Student: The target is a metalloprotease from Micrococcales, possibly just one domain of it, and the binder is a nanobody.

Target sequence: MNESVSDVFAALVEQFHLGQTAEEAGWLIGEGLFTDQVEGTALRSLKAPGTAYNDDVLGRDPQPATMDGYVDTRDDNGGVHLNSGIPNHAFYLLAVQLGGYAWERAGRIWYDAITGSHVHTDTDFAGFAAATASAAESRYGKESEELKAVTAAWTEVGVLE

Starting nanobody: QVQLVESGGGLVQAGGSLRLSCAASGSISDIILMGWYRQAPGKERELVAAIFRDIDVTYYADSVKGRFTISRDNAKNTVYLQMNSLKPEDTAVYYCAALDFDGSTQYWGQGTQVTVSS

Co-folded model of the target and the binder:
Amino acid sequence: MNESVSDVFAALVEQFHLGQTAEEAGWLIGEGLFTDQVEGTALRSLKAPGTAYNDDVLGRDPQPATMDGYVDTRDDNGGVHLNSGIPNHAFYLLAVQLGGYAWERAGRIWYDAITGSHVHTDTDFAGFAAATASAAESRYGKESEELKAVTAAWTEVGVLE
Amino acid sequence: QVQLVESGGGLVQAGGSLRLSCAASGSISDIILMGWYRQAPGKERELVAAIFRDIDVTYYADSVKGRFTISRDNAKNTVYLQMNSLKPEDTAVYYCAALDFDGSTQYWGQGTQVTVSS
Repeated sequence: MNESVSDVFAALVEQFHLGQTAEEAGWLIGEGLFTDQVEGTALRSLKAPGTAYNDDVLGRDPQPATMDGYVDTRDDNGGVHLNSGIPNHAFYLLAVQLGGYAWERAGRIWYDAITGSHVHTDTDFAGFAAATASAAESRYGKESEELKAVTAAWTEVGVLE
Repeated sequence: QVQLVESGGGLVQAGGSLRLSCAASGSISDIILMGWYRQAPGKERELVAAIFRDIDVTYYADSVKGRFTISRDNAKNTVYLQMNSLKPEDTAVYYCAALDFDGSTQYWGQGTQVTVSS
């Protein structure tokens, strides 16, 4: 989860700095790090995990967007960099569903979940999804648009059923 | 209202170090992100570094990664920018900024001059 948290909040800082709505934003991490010889725009994409680059030398962006593409590997500390695309994409889906500026509601939900007592260094995707649902319920209510959007985002990426 | 007071600027030789401080006071309970911008003469203001108040997440511009470190002291409502391996191109007025997450409100300090001589 730490990799996803860093990506999400880095994207929010950029959007705030540029004055972008969730719809206007590019949702890219590491944009401009590639040389002109590399075929790609960024290291990672929250909007479209797996599409940030496709290069003859570096290969294709391997990040999955959903649990269907989950990488079960002993490398990369169990695939923490690869599989971070799943919670990243869930955040993107939530932010676009709610609309407006991503930091106002979607970002607040993630911030409340992360700073709450239910999220620890060993929290898995399902545990984090539950924490974000709890944060949305606590701030916006049991029947809120926001809670429904959180649940829909995690369902779309396959973490919740 | 939030007031931001910067300190620690000055003149330093290339390769040297400076430490900037920004103390926040006033209605700070809703401030979750603080950071540093800089503006050189004739250039646009650029974001240099930012730090969240209650989570362990920082942001750095590519031009300063590995040389600058942002940190915080929440008991003093103060953020710091440790600037190492300074270059003449780091010469600018450095502004502290704070974000109120509830809205689009940004708070700014008056700025502190950093001048790096060759």

Where is the site?

Tutor: It lies mostly on target helices, around Phe9, Val13, Phe16 and His17, and around Trp103, Arg108 and Tyr111. Numbering runs sequentially along each chain, with no antibody scheme. Every structure and effect here comes from a prediction model, and none is confirmed by experiment.

Student: The first candidate is L99F, in the nanobody's CDR3. What does it do?

Tutor: It is expected to enhance affinity. Leucine and phenylalanine both rest against the target's Phe16, so the partner is unchanged, but a ring may offer it a broader nonpolar surface. This becomes the parent sequence.

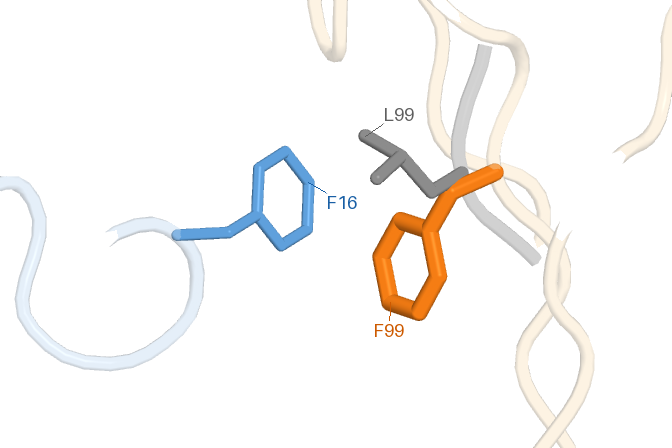
L99F beside the target's Phe16, with the old side chain gray, the new one orange and target residues blue. Dashes in these pictures mark polar contacts in a single prediction; the text goes by what most predictions agree on, which may be fewer bonds.

Student: What about L33V+G103T, in CDR1 and CDR3?

Tutor: The pair is a better predicted binder and is carried forward. Val33 only grazes the target's Val13, where leucine packs, and Thr103 loses glycine's faint touch on the target's Phe16. Elsewhere, the binder's Tyr37 gains a hydrogen bond to the target's His17, and its Asp54 gains packing and a backbone hydrogen bond with the target's Tyr111. The binder's Phe101 leaves the target's Gly107, Arg108 and Tyr111. The nanobody may be settling differently, though neither substitution can be credited alone.

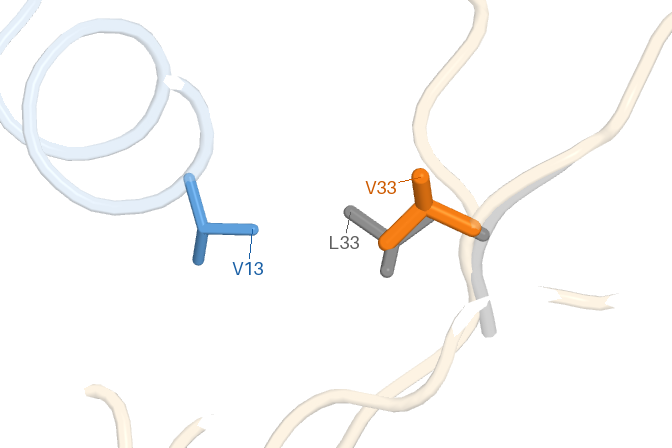
L33V next to the target's Val13.

Student: And F101S, in CDR3?

Tutor: It is predicted to bind far more weakly. Phenylalanine lies against the target's Phe16 and Trp103, whereas serine makes a hydrogen bond to the target's Arg108. The contacts just gained by the binder's Tyr37 and Asp54 also disappear. A small polar group seems a poor exchange for a ring on this aromatic patch, so Phe101 stays.

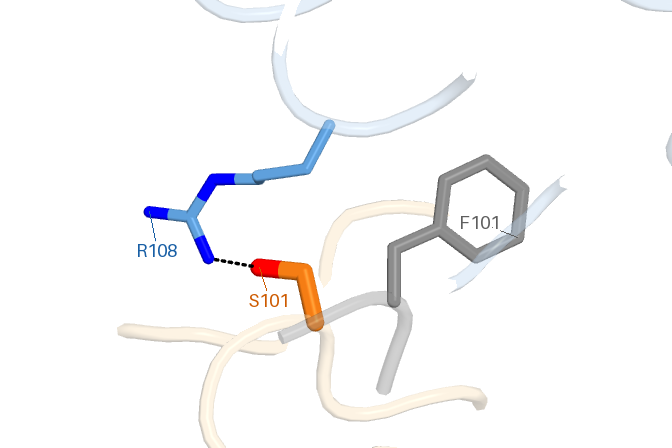
F101S with the target's Arg108, the old binder laid onto the new pose.

Student: How does F99M+F101Y+Q106T fare, all in CDR3?

Tutor: By the model it is more likely to bind, and it becomes the parent sequence. Met99 still packs against the target's Phe16, and Tyr101 keeps both Phe16 and Trp103 as partners. Thr106 only brushes Phe16, which glutamine contacts more fully. These contacts don't explain the gain, but position 99 evidently need not be aromatic.

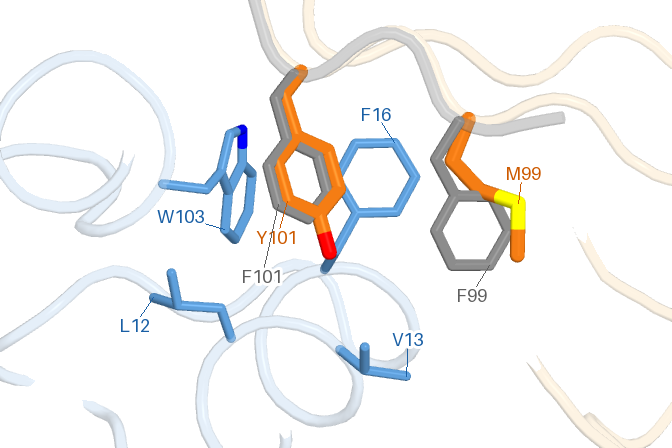
F101Y and F99M among the target's Leu12, Val13, Phe16 and Trp103.

Student: What happens with D102E, in the same loop?

Tutor: Predicted affinity is essentially unchanged. Aspartate and glutamate each form a salt bridge with the target's Arg108, which suggests the pairing tolerates an extra methylene. The parent sequence keeps Asp102.

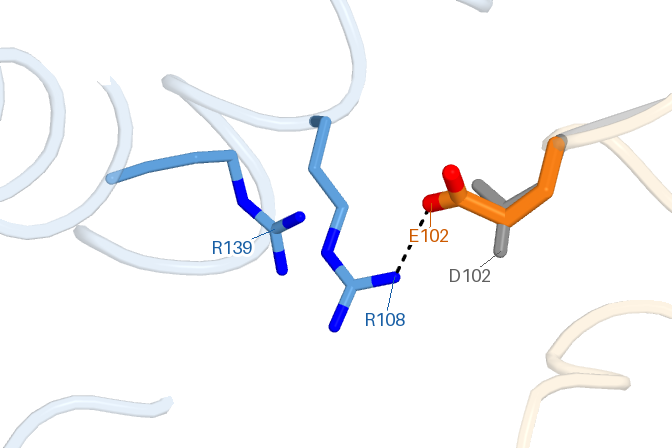
D102E near the target's Arg108 and Arg139.

Student: Next is V57S+T106W, in CDR2 and CDR3.

Tutor: That is a much poorer predicted binder, and the model cannot place it reliably. In the parent sequence, Val57 sits against the target's Ser6 and Thr106 skims its Phe16. Serine gives up nonpolar surface and tryptophan adds considerable bulk. Either could be responsible, and neither is kept.

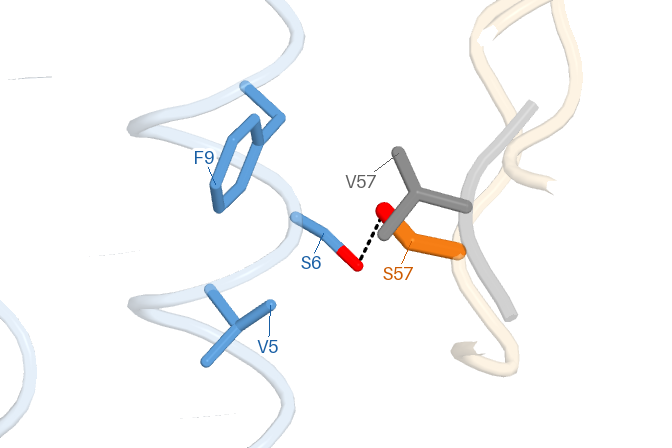
V57S beside the target's Val5, Ser6 and Phe9.

Student: What of D54N+Y101D+T106A?

Tutor: Affinity is expected to fall sharply, and no dependable pose emerges. The binder's Asp54, in CDR2, normally hydrogen bonds and packs with the target's Tyr111, and asparagine removes its charge. Alanine trims the marginal Thr106. Asp101 puts a charge where a ring meets the target's Phe16 and Trp103, a plausible cause given F101S, though it is not isolated here.

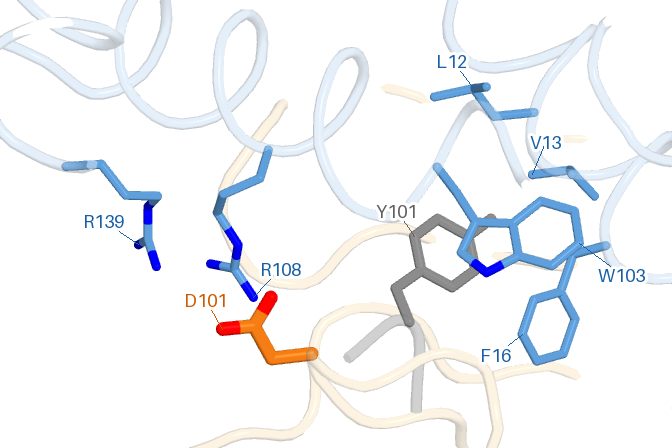
Y101D laid onto the earlier design's pose, with target residues including Phe16, Trp103 and Arg108.

Student: And F52Y+D54I, both in CDR2?

Tutor: This candidate is predicted to bind more weakly. Tyr52 keeps phenylalanine's packing on the target's Phe9 and Val13 and adds a hydrogen bond to the Phe9 backbone, while the binder's Val57 also reaches Phe9. Ile54 lies against the target's Tyr111 and Thr115 but loses aspartate's hydrogen bonds to Tyr111. That loss may outweigh the additions, and the parent sequence stands.

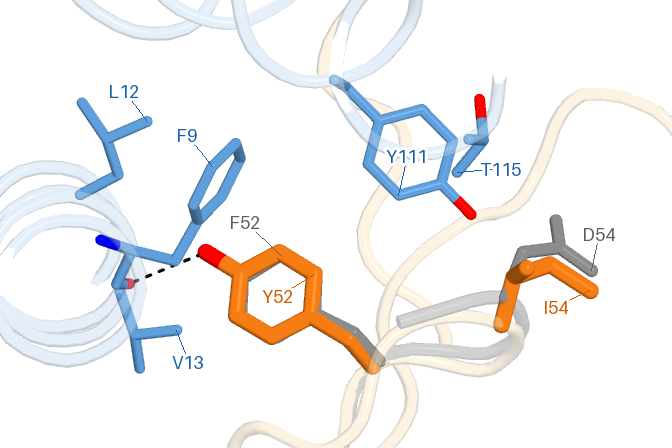
F52Y and D54I with the target's Phe9, Leu12, Val13, Tyr111 and Thr115.

Student: How about A50E+D100P+S104G?

Tutor: The model finds it far less likely to bind and gives no trustworthy arrangement. In the parent sequence, Ala50 of CDR2 packs against the target's Val13, Asp100 grazes its Phe16, and Ser104 hydrogen bonds to its Trp103 and Glu104. Glutamate brings charge to a nonpolar contact, proline constrains CDR3, and glycine removes a hydroxyl. Their effects cannot be separated.

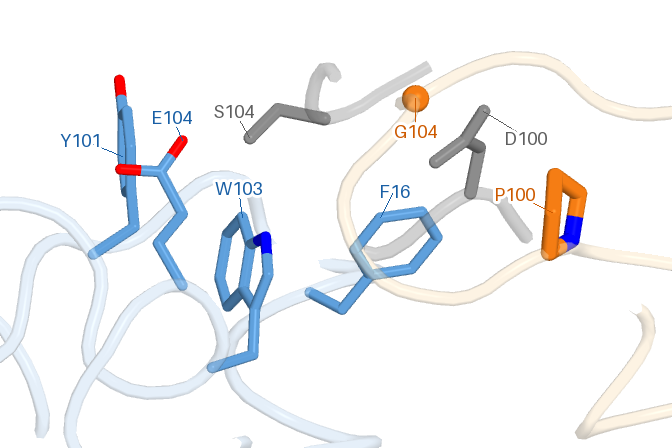
S104G and D100P near the target's Phe16, Tyr101, Trp103 and Glu104.

Student: What does D54Y+Y59F+M99L do?

Tutor: It is expected to reduce affinity greatly. Tyr54 makes only glancing contact with the target's Tyr111 and Thr115, without aspartate's hydrogen bonds, although the binder's Arg53 gains a backbone hydrogen bond to Tyr111. Phe59, in CDR2, holds the target's Val13 but loses Ala10, and Leu99 still meets its Phe16. The binder's framework Tyr37 also leaves the target's His17, so the damage seems spread across the interface.

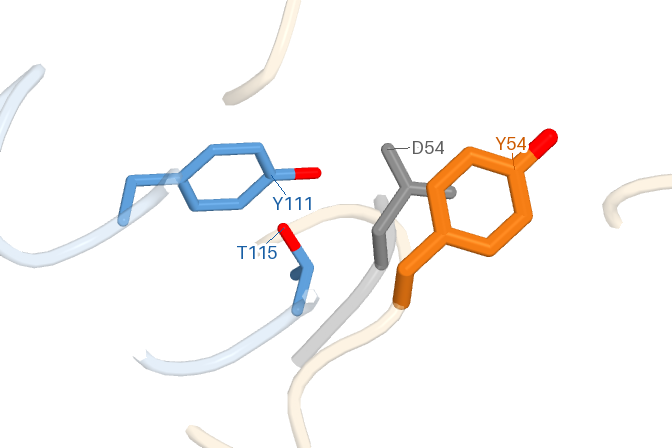
D54Y beside the target's Tyr111 and Thr115.

Student: What about D54I on its own?

Tutor: It is a poorer predicted binder. Isoleucine packs against the target's Tyr111 and Thr115, but aspartate's hydrogen bonds to Tyr111 are gone, including the backbone one. Polar pairing appears to be worth more here than added nonpolar contact. This substitution could also account for the decline with F52Y+D54I. Asp54 stays.

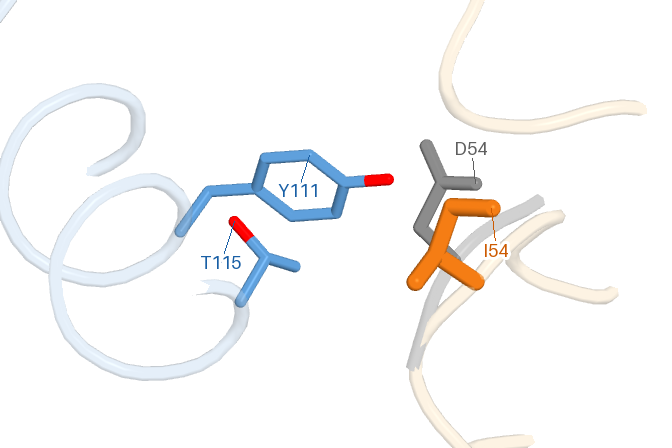
D54I against the target's Tyr111 and Thr115.

Student: Then I32F+I55T+Y59W, across CDR1 and CDR2?

Tutor: Predicted binding is much weaker, and the pose is too uncertain to read. The parent sequence has Ile32 against the target's Tyr111, Ile55 among its Phe9, Tyr111 and Ile114, and Tyr59 over its Ala10 and Val13. Threonine makes a hydrophobic contact smaller and more polar, while the larger side chains at 32 and 59 may crowd their neighbors. Any of these might contribute.

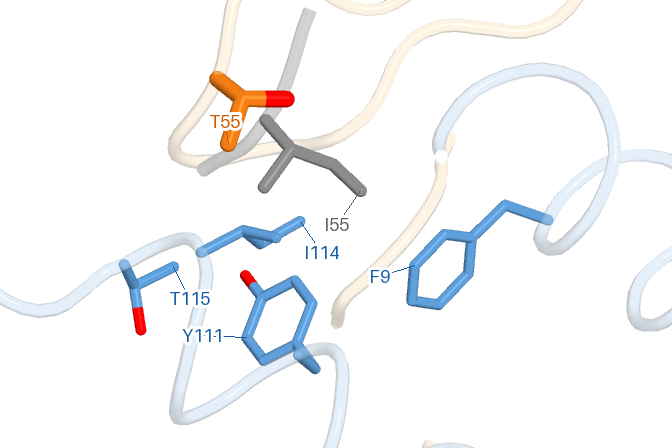
I55T among the target's Phe9, Tyr111, Ile114 and Thr115.

Student: How does D54L+Y101F+D102E compare?

Tutor: It is less likely to bind, by the model. Phe101 retains the packing on the target's Phe16 and Trp103, and Glu102 the salt bridge to its Arg108. Leu54 touches the target's Tyr111 without hydrogen bonding. The binder's Ala50 also loses the target's Val13, and its Tyr59 loses Ala10. Since D102E alone is neutral and leucine resembles isoleucine, I suspect position 54, though Y101F may contribute.

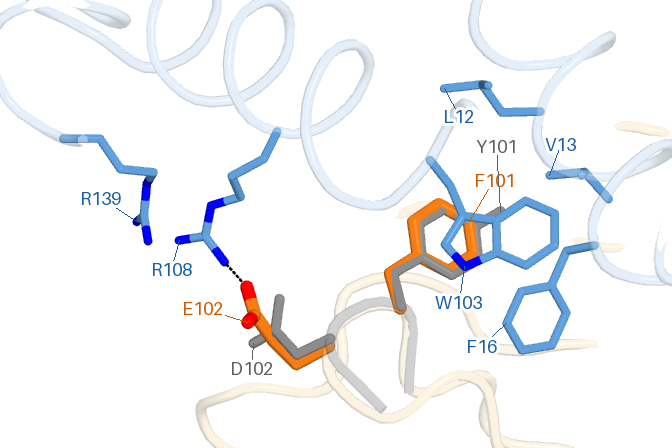
Y101F and D102E with target residues including Phe16, Trp103 and Arg108.

Student: And I32W+A50I?

Tutor: A large drop in affinity is expected, with no reliable pose. Both substitutions enlarge side chains that already touch the target, Ile32 at its Tyr111 and Ala50 at its Val13. The replacements are hydrophobic too, so crowding is a reasonable guess, at either position or both.

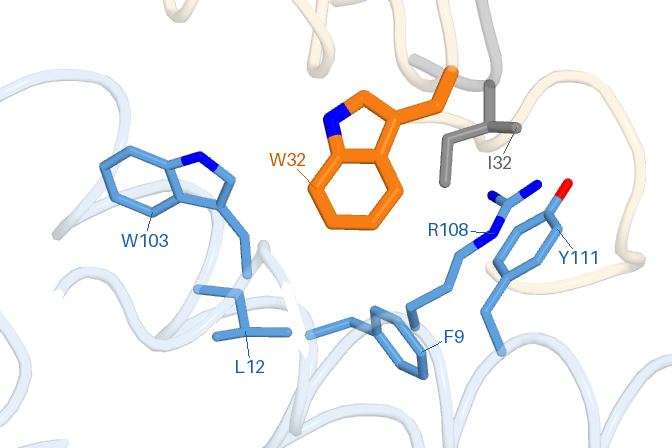
I32W near the target's Phe9, Leu12, Trp103, Arg108 and Tyr111.

Student: What does T106S change?

Tutor: It is predicted to bind about as tightly as the parent sequence. Serine, like threonine, hardly reaches the target's Phe16, so the missing methyl seems unimportant. The binder's Val57 slips off the target's Ser6 at no evident cost. Thr106 is retained.

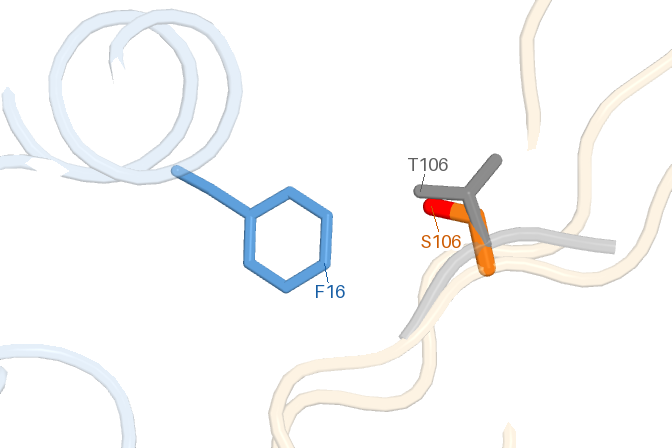
T106S next to the target's Phe16.

Student: What about A50R?

Tutor: The model makes it a far poorer binder and cannot settle on a pose. Alanine's methyl fits against the target's Val13, and a long, charged arginine probably cannot be accommodated there. Glutamate and isoleucine at 50 also occur in much poorer candidates, albeit with other substitutions, which is consistent with a tight space.

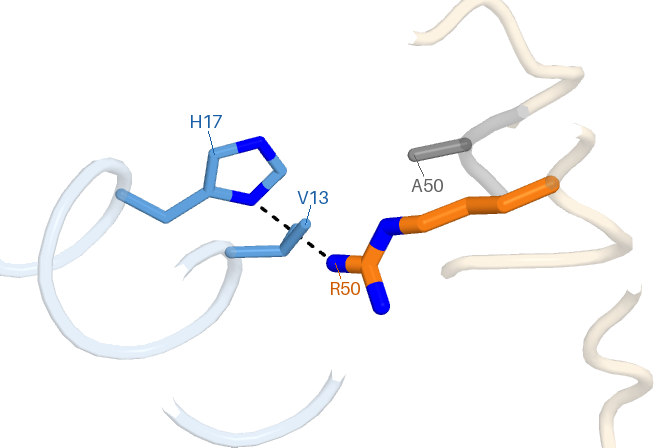
A50R beside the target's Val13 and His17.

Student: And Y101N+D102G?

Tutor: It is predicted to bind much more weakly, with no credible placement. The pair removes both the ring that meets the target's Phe16 and Trp103 and the carboxylate that pairs with its Arg108. Losing the ring echoes F101S, but the salt bridge's own share is unknown.

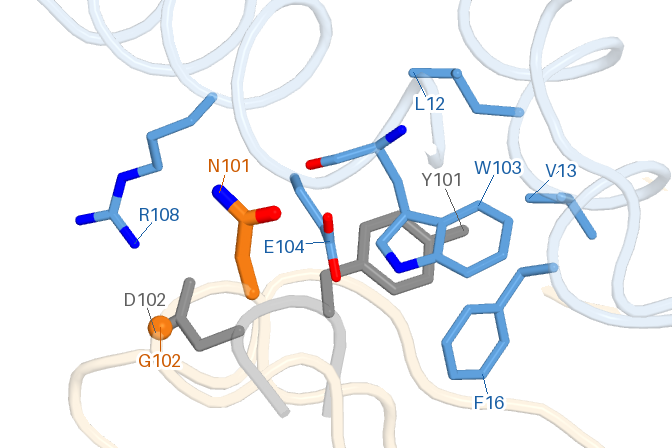
Y101N and D102G with target residues including Phe16, Trp103 and Arg108.

Student: How does Y59L+Y101W+S104T do?

Tutor: It is expected to reduce affinity. Trp101 keeps the target's Phe16 and Trp103 and extends to its Phe9 and Leu12. Thr104 preserves serine's hydrogen bonds to the target's Trp103 and Glu104 and adds packing on Trp103. Leu59 still covers the target's Ala10 and Val13, although the binder's Ala50 loses Val13. The contacts don't readily explain the decline, and touching more of the target is no guarantee of improvement.

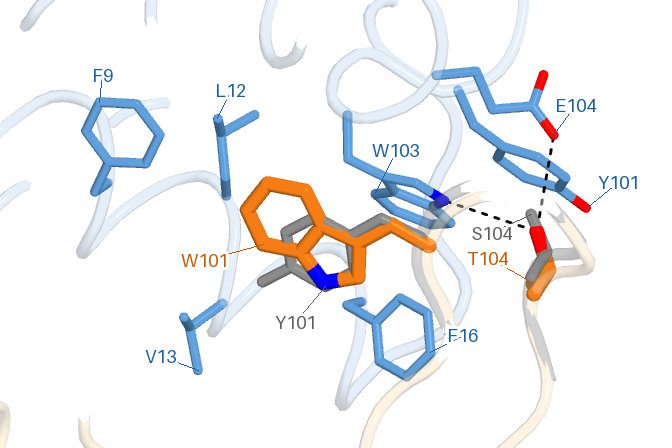
Y101W and S104T with target residues including Phe9, Leu12, Phe16, Trp103 and Glu104.

Student: Which design is best overall?

Tutor: The parent sequence carrying L33V+F99M+F101Y+G103T+Q106T on top of L99F, so that the original Leu99 ends as methionine. It is a far better predicted binder than the start, with moderate confidence in the modelled interface.

Final nanobody: QVQLVESGGGLVQAGGSLRLSCAASGSISDIIVMGWYRQAPGKERELVAAIFRDIDVTYYADSVKGRFTISRDNAKNTVYLQMNSLKPEDTAVYYCAAMDYDTSTTYWGQGTQVTVSS

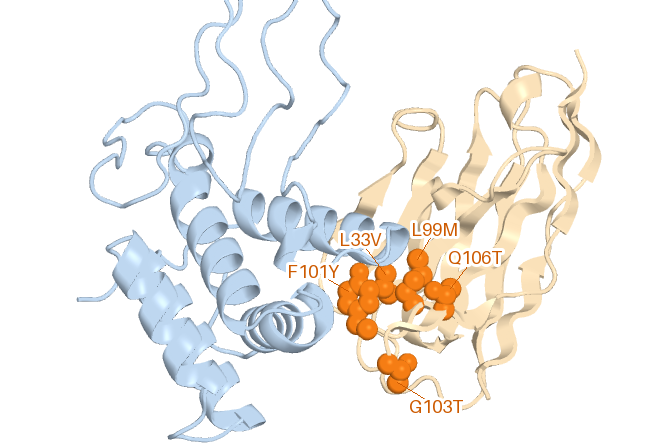
The whole final complex, with the target pale blue, the binder pale orange and side chains that differ from the start as orange spheres.

Student: So what does this target want from a binder?

Tutor: The predictions favor nonpolar cover for its helices, with well-placed polar partners. In CDR3, that means tyrosine or phenylalanine at 101 against the target's Phe16 and Trp103, and methionine or phenylalanine at 99 against Phe16. Either acidic residue at 102 pairs with the target's Arg108, and the binder's Ser104 hydrogen bonds to the target's Trp103 and Glu104. Threonine and serine serve equally at 106.

In CDR2, they favor aspartate at 54 for hydrogen bonding to the target's Tyr111, and a small alanine at 50 against its Val13. The binder's Ile32, Phe52, Ile55 and Tyr59 supply the surrounding packing, and its framework Tyr37 and Leu47 meet the target's His17, though none of these is tested alone.

The predictions argue against small polar residues at 101, hydrophobic replacements for Asp54, and bulk or charge at 50. Large rings at 32 and 106 also warrant caution, although that evidence comes only from combined substitutions.